Engineer: The target is acyl carrier protein from Fundidesulfovibrio. Its site is a largely hydrophobic patch of helices and loops with a few acidic residues, and the binder is a nanobody.

The target sequence is: MSQKNMDDLTAFIGQTLRSGTLGPDAGMGRTRGWDSLAHVNLILALETWAGVPVPPELMGELTTVEALASWLRAQGVLAQ

The starting nanobody is: QVQLVETGGGLVQPGGSLKLSCAASGSDFRIIFMGWYRQAPGKQRELVATMLGDIPDISEDSVKGRFTISRDNAKNTVYLQMNSLKPEDTAVYYCNALIYSGGYGDYWGQGTQVTVSS

In silico complex, binder last:
């Protein structure tokens, strides 16, 4: 029984956004293809991928790879 | 449970302005995301503008600088201000919303016709 890791997360984001390689500062409004609509779709897909609900108040907070990683670690989904 | 109602469409001369409204109604809901789409005859539907929370974006390059999206949280309404209208802006404009009410739900308005013609 293994948790997901950062490679799993970045692969998921890249596949969902249909983007290429994600840079170290990847985020909504900073990464090509990661606009507001794409972000909403990413968060909805994240609920299924991670197996946890995303509270609606976090929709505008989890807008970078690091923010997503930090939150997923707190949920026990992403390995340290 | 939640209904979206669009208003504000009509016939306008080139260079004119229109303001579209999309009002959400119901009980115990929260608008998470709102989008304006348009579909001209014989063309695919295209995204025009979005509002994620209080963050606006103009998605279609041809309308940047002419269209503005805004919201009035007290009225649960999102607006599309359309200035300097051109014949190529002629389309049916649709409101789409992601709404949270015990879960996420996707809703569409029925569309409002905008016609820009001499």
């Amino acid at each position: 029984m293994s948790q997901k890791n950062m490679d799993d997360l970045t692969a998921f984001i890249g596949q969902t956004l249909r983007s290429g390689t994600l840079g170290p500062d990847a985020g909504m409004g900073r990464t090509r293809g990661w606009d507001s609509l794409a972000h909403v779709n990413l968060i909805l897909a994240l609920e299924t991928w991670a197996g946890v609900p995303v509270p609606p108040e976090l929709m505008g907070e989890l807008t970078t790879v690091e923010a997503l990683a930090s939150w997923l670690r707190a949920q026990g989904v992403l390995a340290q | 449970q939640v209904q979206l109602v669009e208003t504000g469409g009509g016939l306008v001369q080139p260079g004119g302005s229109l303001k579209l409204s999309c009002a959400a109604s119901g009980s115990d809901f929260r608008i998470i995301f709102m989008g304006w789409y348009r579909q001209a005859p014989g063309k695919q539907r295209e995204l025009v503008a979005t509002m994620l929370g209080d963050i606006p974006d103009i998605s279609e390059d041809s309308v940047k600088g002419r269209f503005t999206i805004s919201r009035d949280n007290a009225k649960n309404t999102v607006y599309l201000q359309m200035n300097s209208l051109k014949p190529e802006d002629t389309a049916v404009y649709y409101c789409n919303a992601l709404i949270y009410s015990g879960g996420y739900g996707d809703y569409w308005g029925q569309g409002t016709q905008v016609t820009v013609s001499s």

How do they meet?

Analyst: Every structure and outcome here is a prediction, with no binding measurements behind it. Numbering runs sequentially along each chain, not by an antibody scheme. The nanobody's CDR1 lies against target S36, L37, V40, P56, E57 and M59. CDR2 meets target M28 and S36, while CDR3 covers target L44, E47, V54, P56 and M59. Framework residue L47 also touches target L37.

Engineer: Taking that nanobody as the current lead, what does I55E+Y100D do?

Analyst: Binder I55 in CDR2 grazes target M28, and Y100 in CDR3 rests on target P56. The model rates this mutant far less likely to bind and finds no reliable pose. Aspartate may be a poor substitute for a ring lying against proline, but either mutation could be responsible.

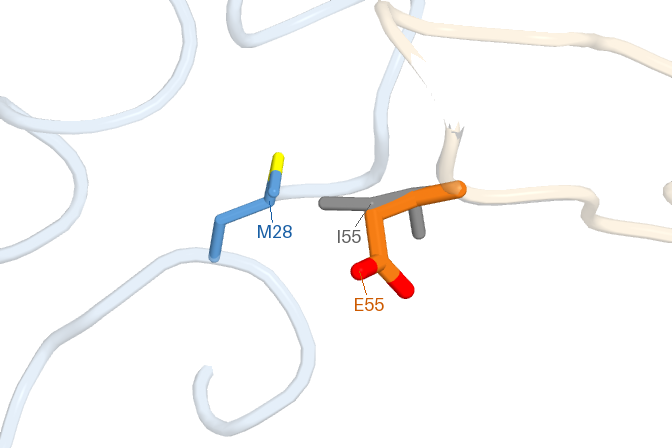
I55E is overlaid on the earlier pose near target M28, with the old side chain gray, the new one orange and target residues blue. The close-ups each come from a single predicted structure, whose polar contacts are dashed; the text goes by what most predictions agree on, which may be fewer bonds.

Engineer: What about I32Q+Y104F?

Analyst: Binder I32 in CDR1 touches target P56 and M59. Y104 in CDR3 nestles against target L44, E47, P56 and M59 and hydrogen-bonds to the V54 backbone. Predicted binding becomes far less likely, with no dependable placement. Glutamine brings polarity to a greasy contact and phenylalanine lacks tyrosine's hydroxyl, so both could contribute.

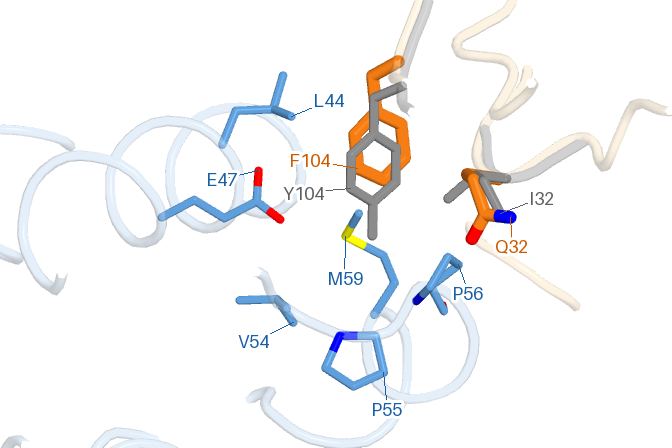
Y104F and I32Q appear with target L44, E47, V54, P55, P56 and M59.

Engineer: And Y100V+Y104R?

Analyst: Both binder tyrosines touch target P56, with Y104 reaching across to L44. This pair is much less likely to bind, by the model. Valine still meets P56, but arginine trades the tyrosine's contacts for a salt bridge to target E47. Binder R30 and L98 also lose target E57 and L44, respectively. The charge pair apparently cannot repay the lost packing.

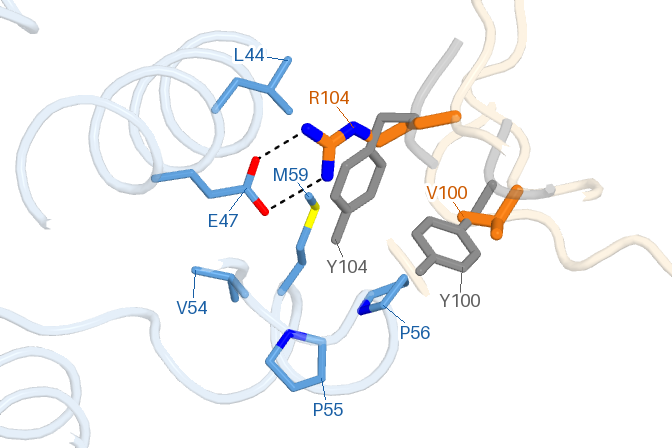
Y104R and Y100V are drawn with target residues including E47 and P56.

Engineer: How does Y104L fare alone?

Analyst: It replaces the ring that spans target L44, E47, P56 and M59. The modelled chance of binding falls steeply, and no clear pose emerges. Hydrophobicity alone seems insufficient here, since leucine lacks tyrosine's reach, flat face and hydroxyl.

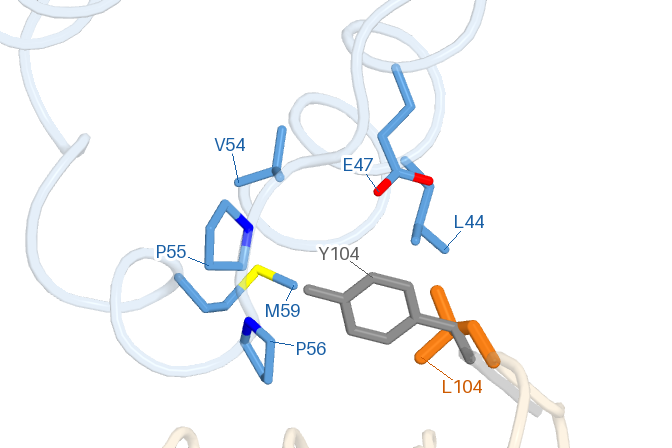
Y104L is superimposed on the earlier pose near target L44, E47, V54 and M59.

Engineer: What happens with S101R+Y104R?

Analyst: Binder S101 in CDR3 has no lasting contact, whereas Y104 has its broad set. The mutant comes out far less likely to bind in the model. R101 finds no partner, and R104 touches target L44 and pairs with E47. Losing target V54, P56 and M59 plausibly outweighs that salt bridge.

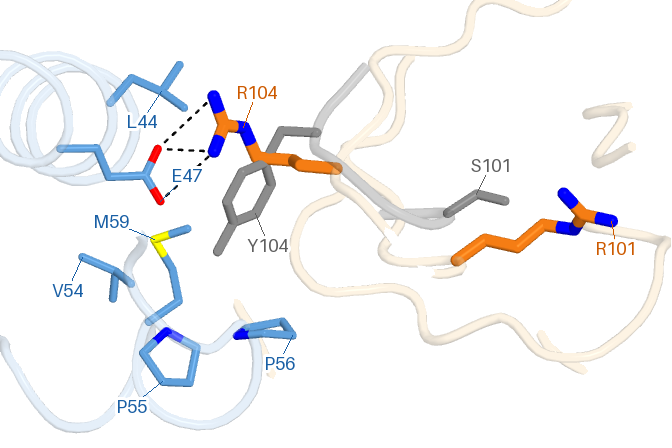
Y104R and S101R are shown with target L44, E47, P56 and M59.

Engineer: What does L98A do?

Analyst: Binder L98 in CDR3 leans on target L44. With alanine, binding is predicted to be much less likely, and the pose is uncertain. A methyl group probably leaves a gap where the two leucines meet.

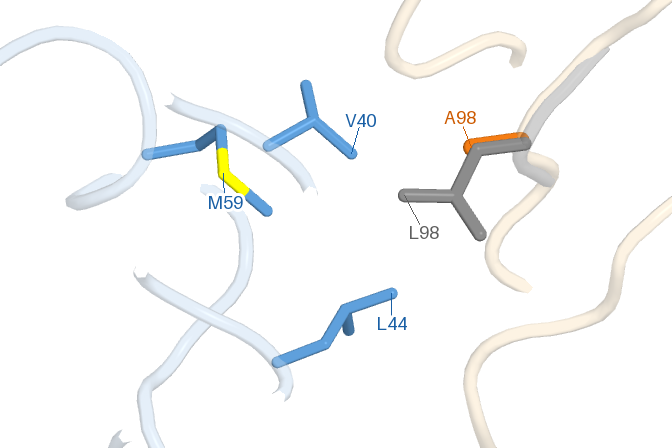
L98A is laid over the earlier pose beside target V40, L44 and M59.

Engineer: And R30N?

Analyst: Binder R30 in CDR1 lies against target E57. The model judges this mutant less likely to bind. Asparagine holds no steady contact, presumably because it lacks the length and positive charge that suit the glutamate.

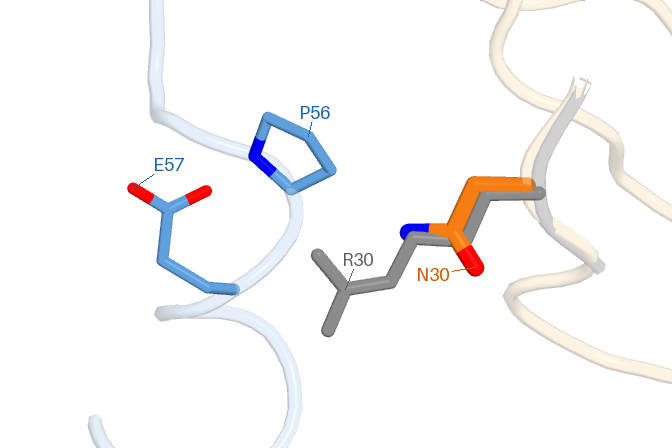
R30N appears with target P56 and E57.

Engineer: What about D57E in the binder?

Analyst: This CDR2 aspartate has no consistent contact with the target. The mutant is more likely to bind, by the model, and becomes the current lead. The new glutamate sits near the like-charged target D35, and binder R30 loses its contact with target E57. These changes do not explain the gain.

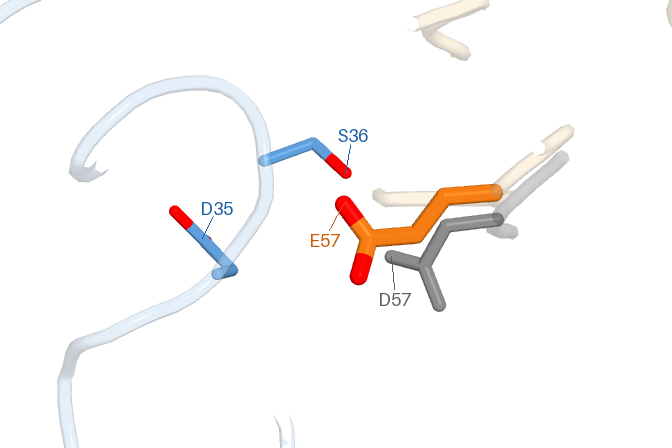
Binder D57E is drawn with target D35 and S36.

Engineer: What does adding M34S+D106M do?

Analyst: Neither binder M34 in CDR1 nor D106 in CDR3 steadily touches the target. The predicted likelihood of binding rises, so both mutations join the current lead. The new residues make no stable contact either. An effect on loop shape is possible, but neither mutation can be credited individually.

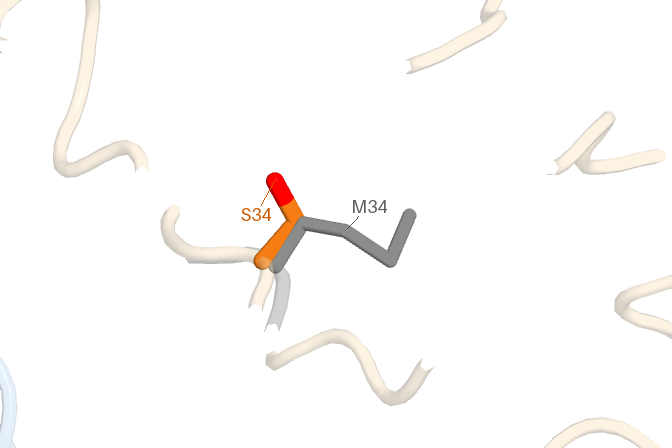
M34S is shown with no target residue close enough to draw.

Engineer: How about R30L+L52H?

Analyst: In the current lead, R30 touches target P56 and forms a salt bridge with target E57, while L52 in CDR2 rests on target M28 and S36. The model makes binding far less likely and cannot settle on a pose. Losing the charge pair, or placing a polar ring beside methionine, could account for it.

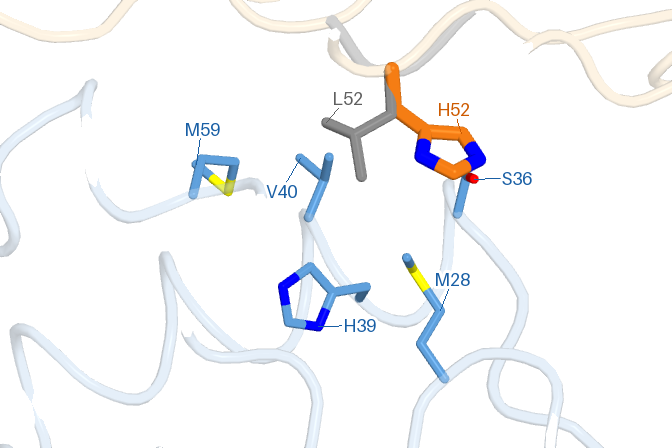
L52H is overlaid on the earlier pose with target M28, S36, H39, V40 and M59.

Engineer: And F33I?

Analyst: Binder F33 in CDR1 covers target S36, L37 and V40. The mutant is about as likely to bind, by the model, so the current lead stays. Isoleucine covers the same residues, suggesting that a ring is optional here. Among other shifts, binder L52 gains target G60, while Y104 loses target E47 and its hydrogen bond to V54. That bond may therefore be dispensable.

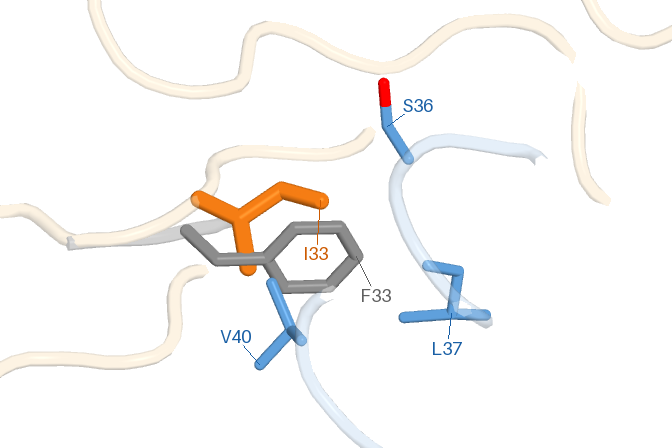
F33I appears beside target S36, L37 and V40.

Engineer: What comes of T50R+Y104D?

Analyst: Binder T50 in CDR2 brushes target S36, and Y104 occupies the patch around target L44. Binding is much less likely in the prediction, with no trustworthy pose. Aspartate removes the ring and may repel target E47, while arginine may crowd the interface.

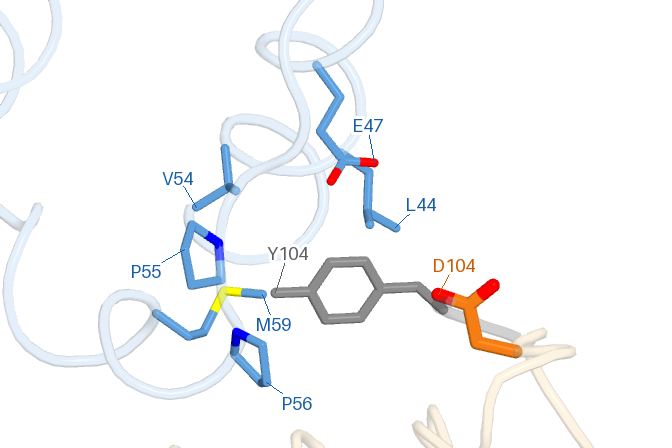
Y104D is placed on the earlier pose near target L44, E47, P56 and M59.

Engineer: And F33Y+Y104K?

Analyst: Binder F33 sits on target S36, L37 and V40, and Y104 on target L44, E47, P56 and M59. The model finds this mutant far less likely to bind. Lysine retains L44, M59 and the V54 hydrogen bond and forms a salt bridge with E47, but loses P56. Binder Y33 loses S36, and L52 gains target H39 and G60. Polar bonds seem not to replace the ring at 104, though F33Y may share the blame.

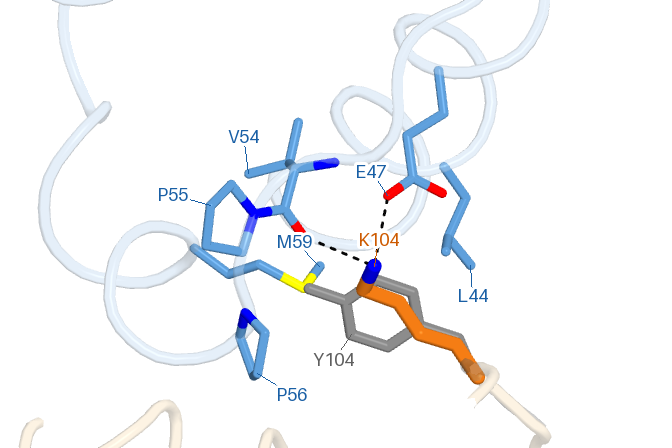
Y104K is drawn with target L44, E47, V54, P56 and M59.

Engineer: What about Y100Q+Y104D?

Analyst: These binder tyrosines share target P56, and Y104 also touches target E47 and its neighbors. The computed prospect of binding drops sharply, leaving no convincing pose. Two smaller polar side chains probably cover this hydrophobic surface poorly.

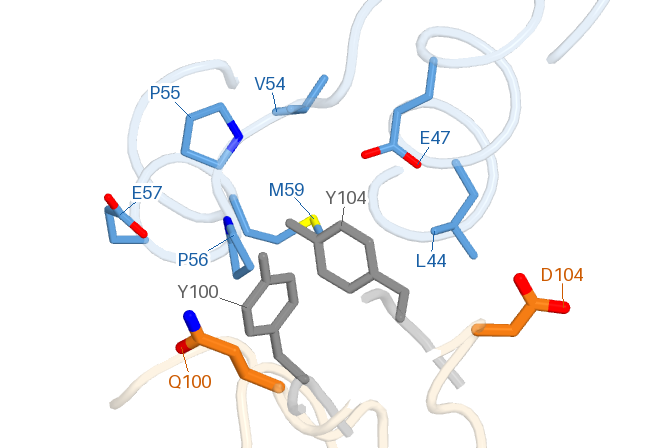
Y104D and Y100Q appear with target residues including L44, E47, P56 and E57.

Engineer: How does I55L+G105R turn out?

Analyst: In the current lead, neither I55 nor CDR3's G105 keeps a target contact. This mutant is more likely to bind, by the model, and both mutations are carried forward. L55 lightly touches target M28 and S36, R105 has no steady partner, and binder Y104 adds a hydrogen bond to the target P55 backbone. CDR3 may sit better, through either mutation or both.

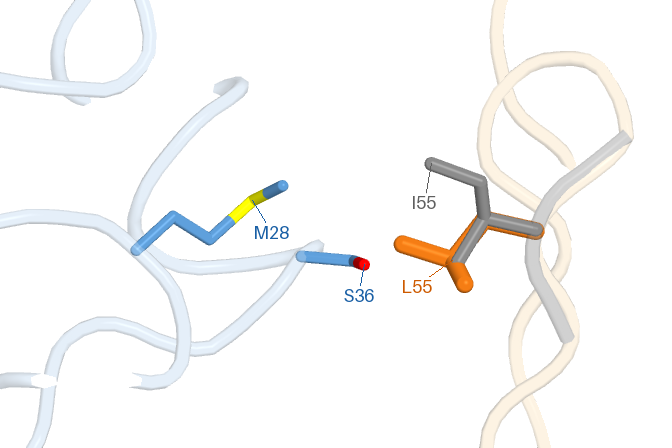
I55L is shown beside target M28 and S36.

Engineer: What does L55I+Y100L do?

Analyst: Binder L55 skims target M28 and S36, and Y100 lies on target P56. Modelled binding becomes far less likely. I55 only grazes target G60, while L100 keeps P56. Binder E57 leaves target D35 and S36, and Y104 loses its bond to target P55. The pair may disturb how both loops sit.

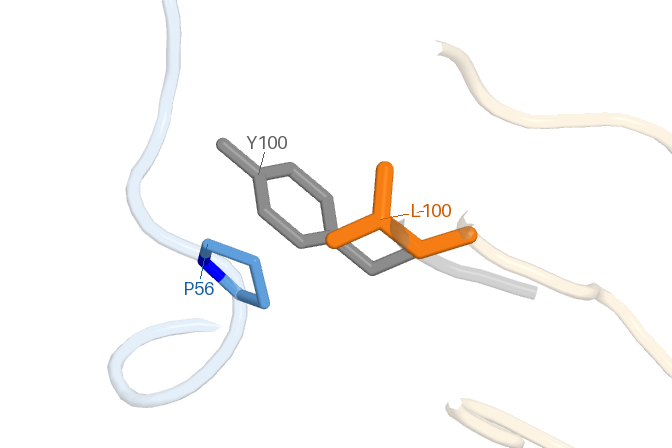
Y100L is drawn with target P56.

Engineer: And Y100V by itself?

Analyst: The tyrosine's partner is again target P56. By the model, the mutant is less likely to bind. Valine still touches the proline, but binder Y104 loses its hydrogen bond to target P55. The larger ring may both cover proline better and support the loop.

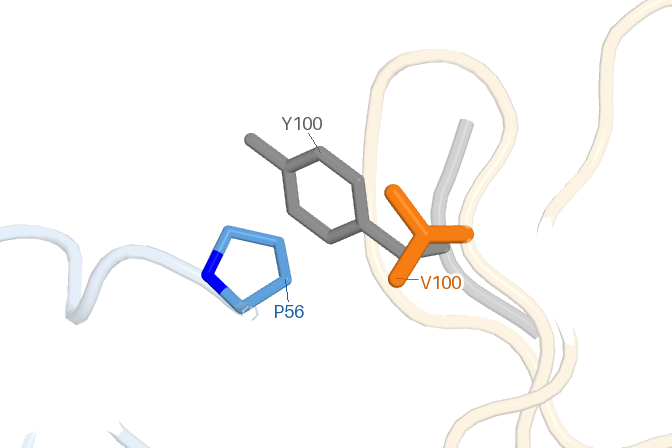
Y100V appears next to target P56.

Engineer: What about F33M+Y100L?

Analyst: Binder F33 contacts target S36, L37 and V40, and Y100 contacts target P56. The prediction puts this mutant as much less likely to bind. Both replacements keep those partners, but binder E57, L98 and Y104 lose their packing against target S36, L44 and E47, respectively. New CDR2 contacts with target D35, V40 and G60 apparently do not compensate.

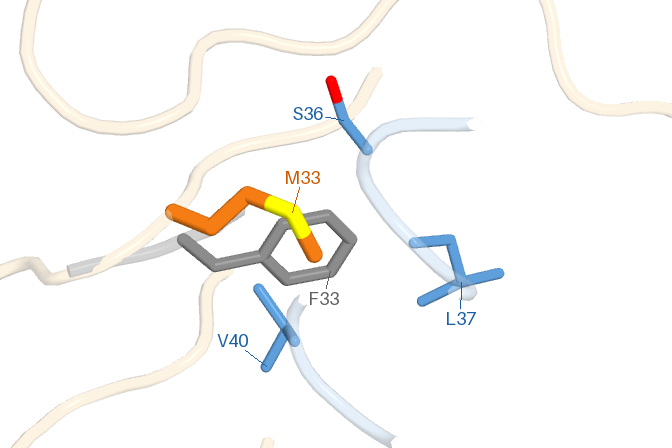
F33M is shown with target S36, L37 and V40.

Engineer: And I32W+F33V?

Analyst: Binder I32 fits against target P56 and M59, and F33 against target S36, L37 and V40. Binding is far less likely according to the model, which gives no firm placement. Tryptophan may be too bulky and valine too short, though their effects cannot be separated.

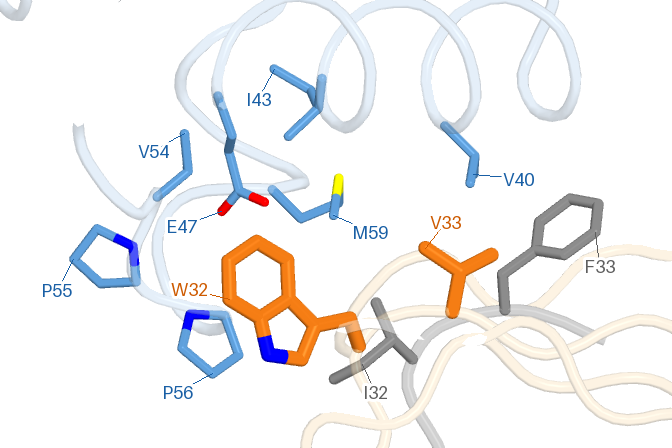
I32W and F33V appear with target residues including V40, I43, P56 and M59.

Engineer: Which design comes out best overall?

Analyst: It carries M34S+I55L+D57E+G105R+D106M. By the model, it is far more likely to bind than the starting nanobody, and its interface is confidently predicted.

Its sequence is: QVQLVETGGGLVQPGGSLKLSCAASGSDFRIIFSGWYRQAPGKQRELVATMLGDLPEISEDSVKGRFTISRDNAKNTVYLQMNSLKPEDTAVYYCNALIYSGGYRMYWGQGTQVTVSS

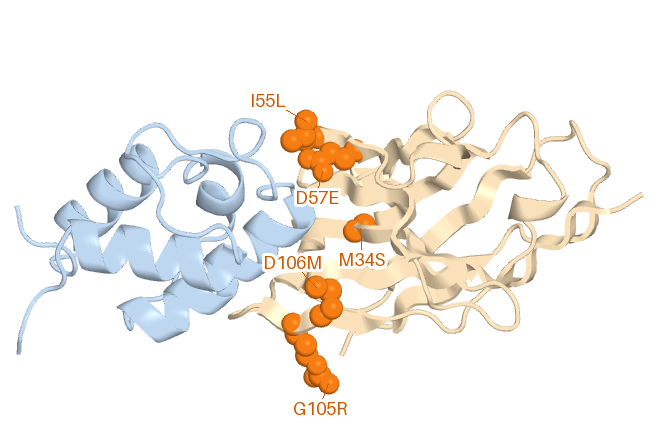
The final complex shows the target in pale blue and the binder in pale orange, with side chains that differ from the start as orange spheres.

Engineer: What does this target want from a binder?

Analyst: The predictions favor broad hydrophobic coverage, centered on CDR3. That means tyrosine at binder 104, spanning target L44, E47, P56 and M59 and bonding to the V54 and P55 backbone. Alongside it, they prefer leucine at binder 98 against target L44 and tyrosine at 100 against target P56.

In CDR1, they favor arginine at 30 for target E57, and phenylalanine or isoleucine at 33 over target L37 and V40. Binder I32 and L52 look worth keeping as aliphatic contacts, although that evidence comes only from paired mutations. Glutamate is preferred to aspartate at binder 57, where it hydrogen-bonds to target S36 in the final design despite the nearby D35. Positions with little direct contact also deserve attention, since all the predicted gains come from them.

The predictions argue against shrinking the hydrophobic CDR3 contacts, making them polar, or trading the ring of binder Y104 for a salt bridge to target E47.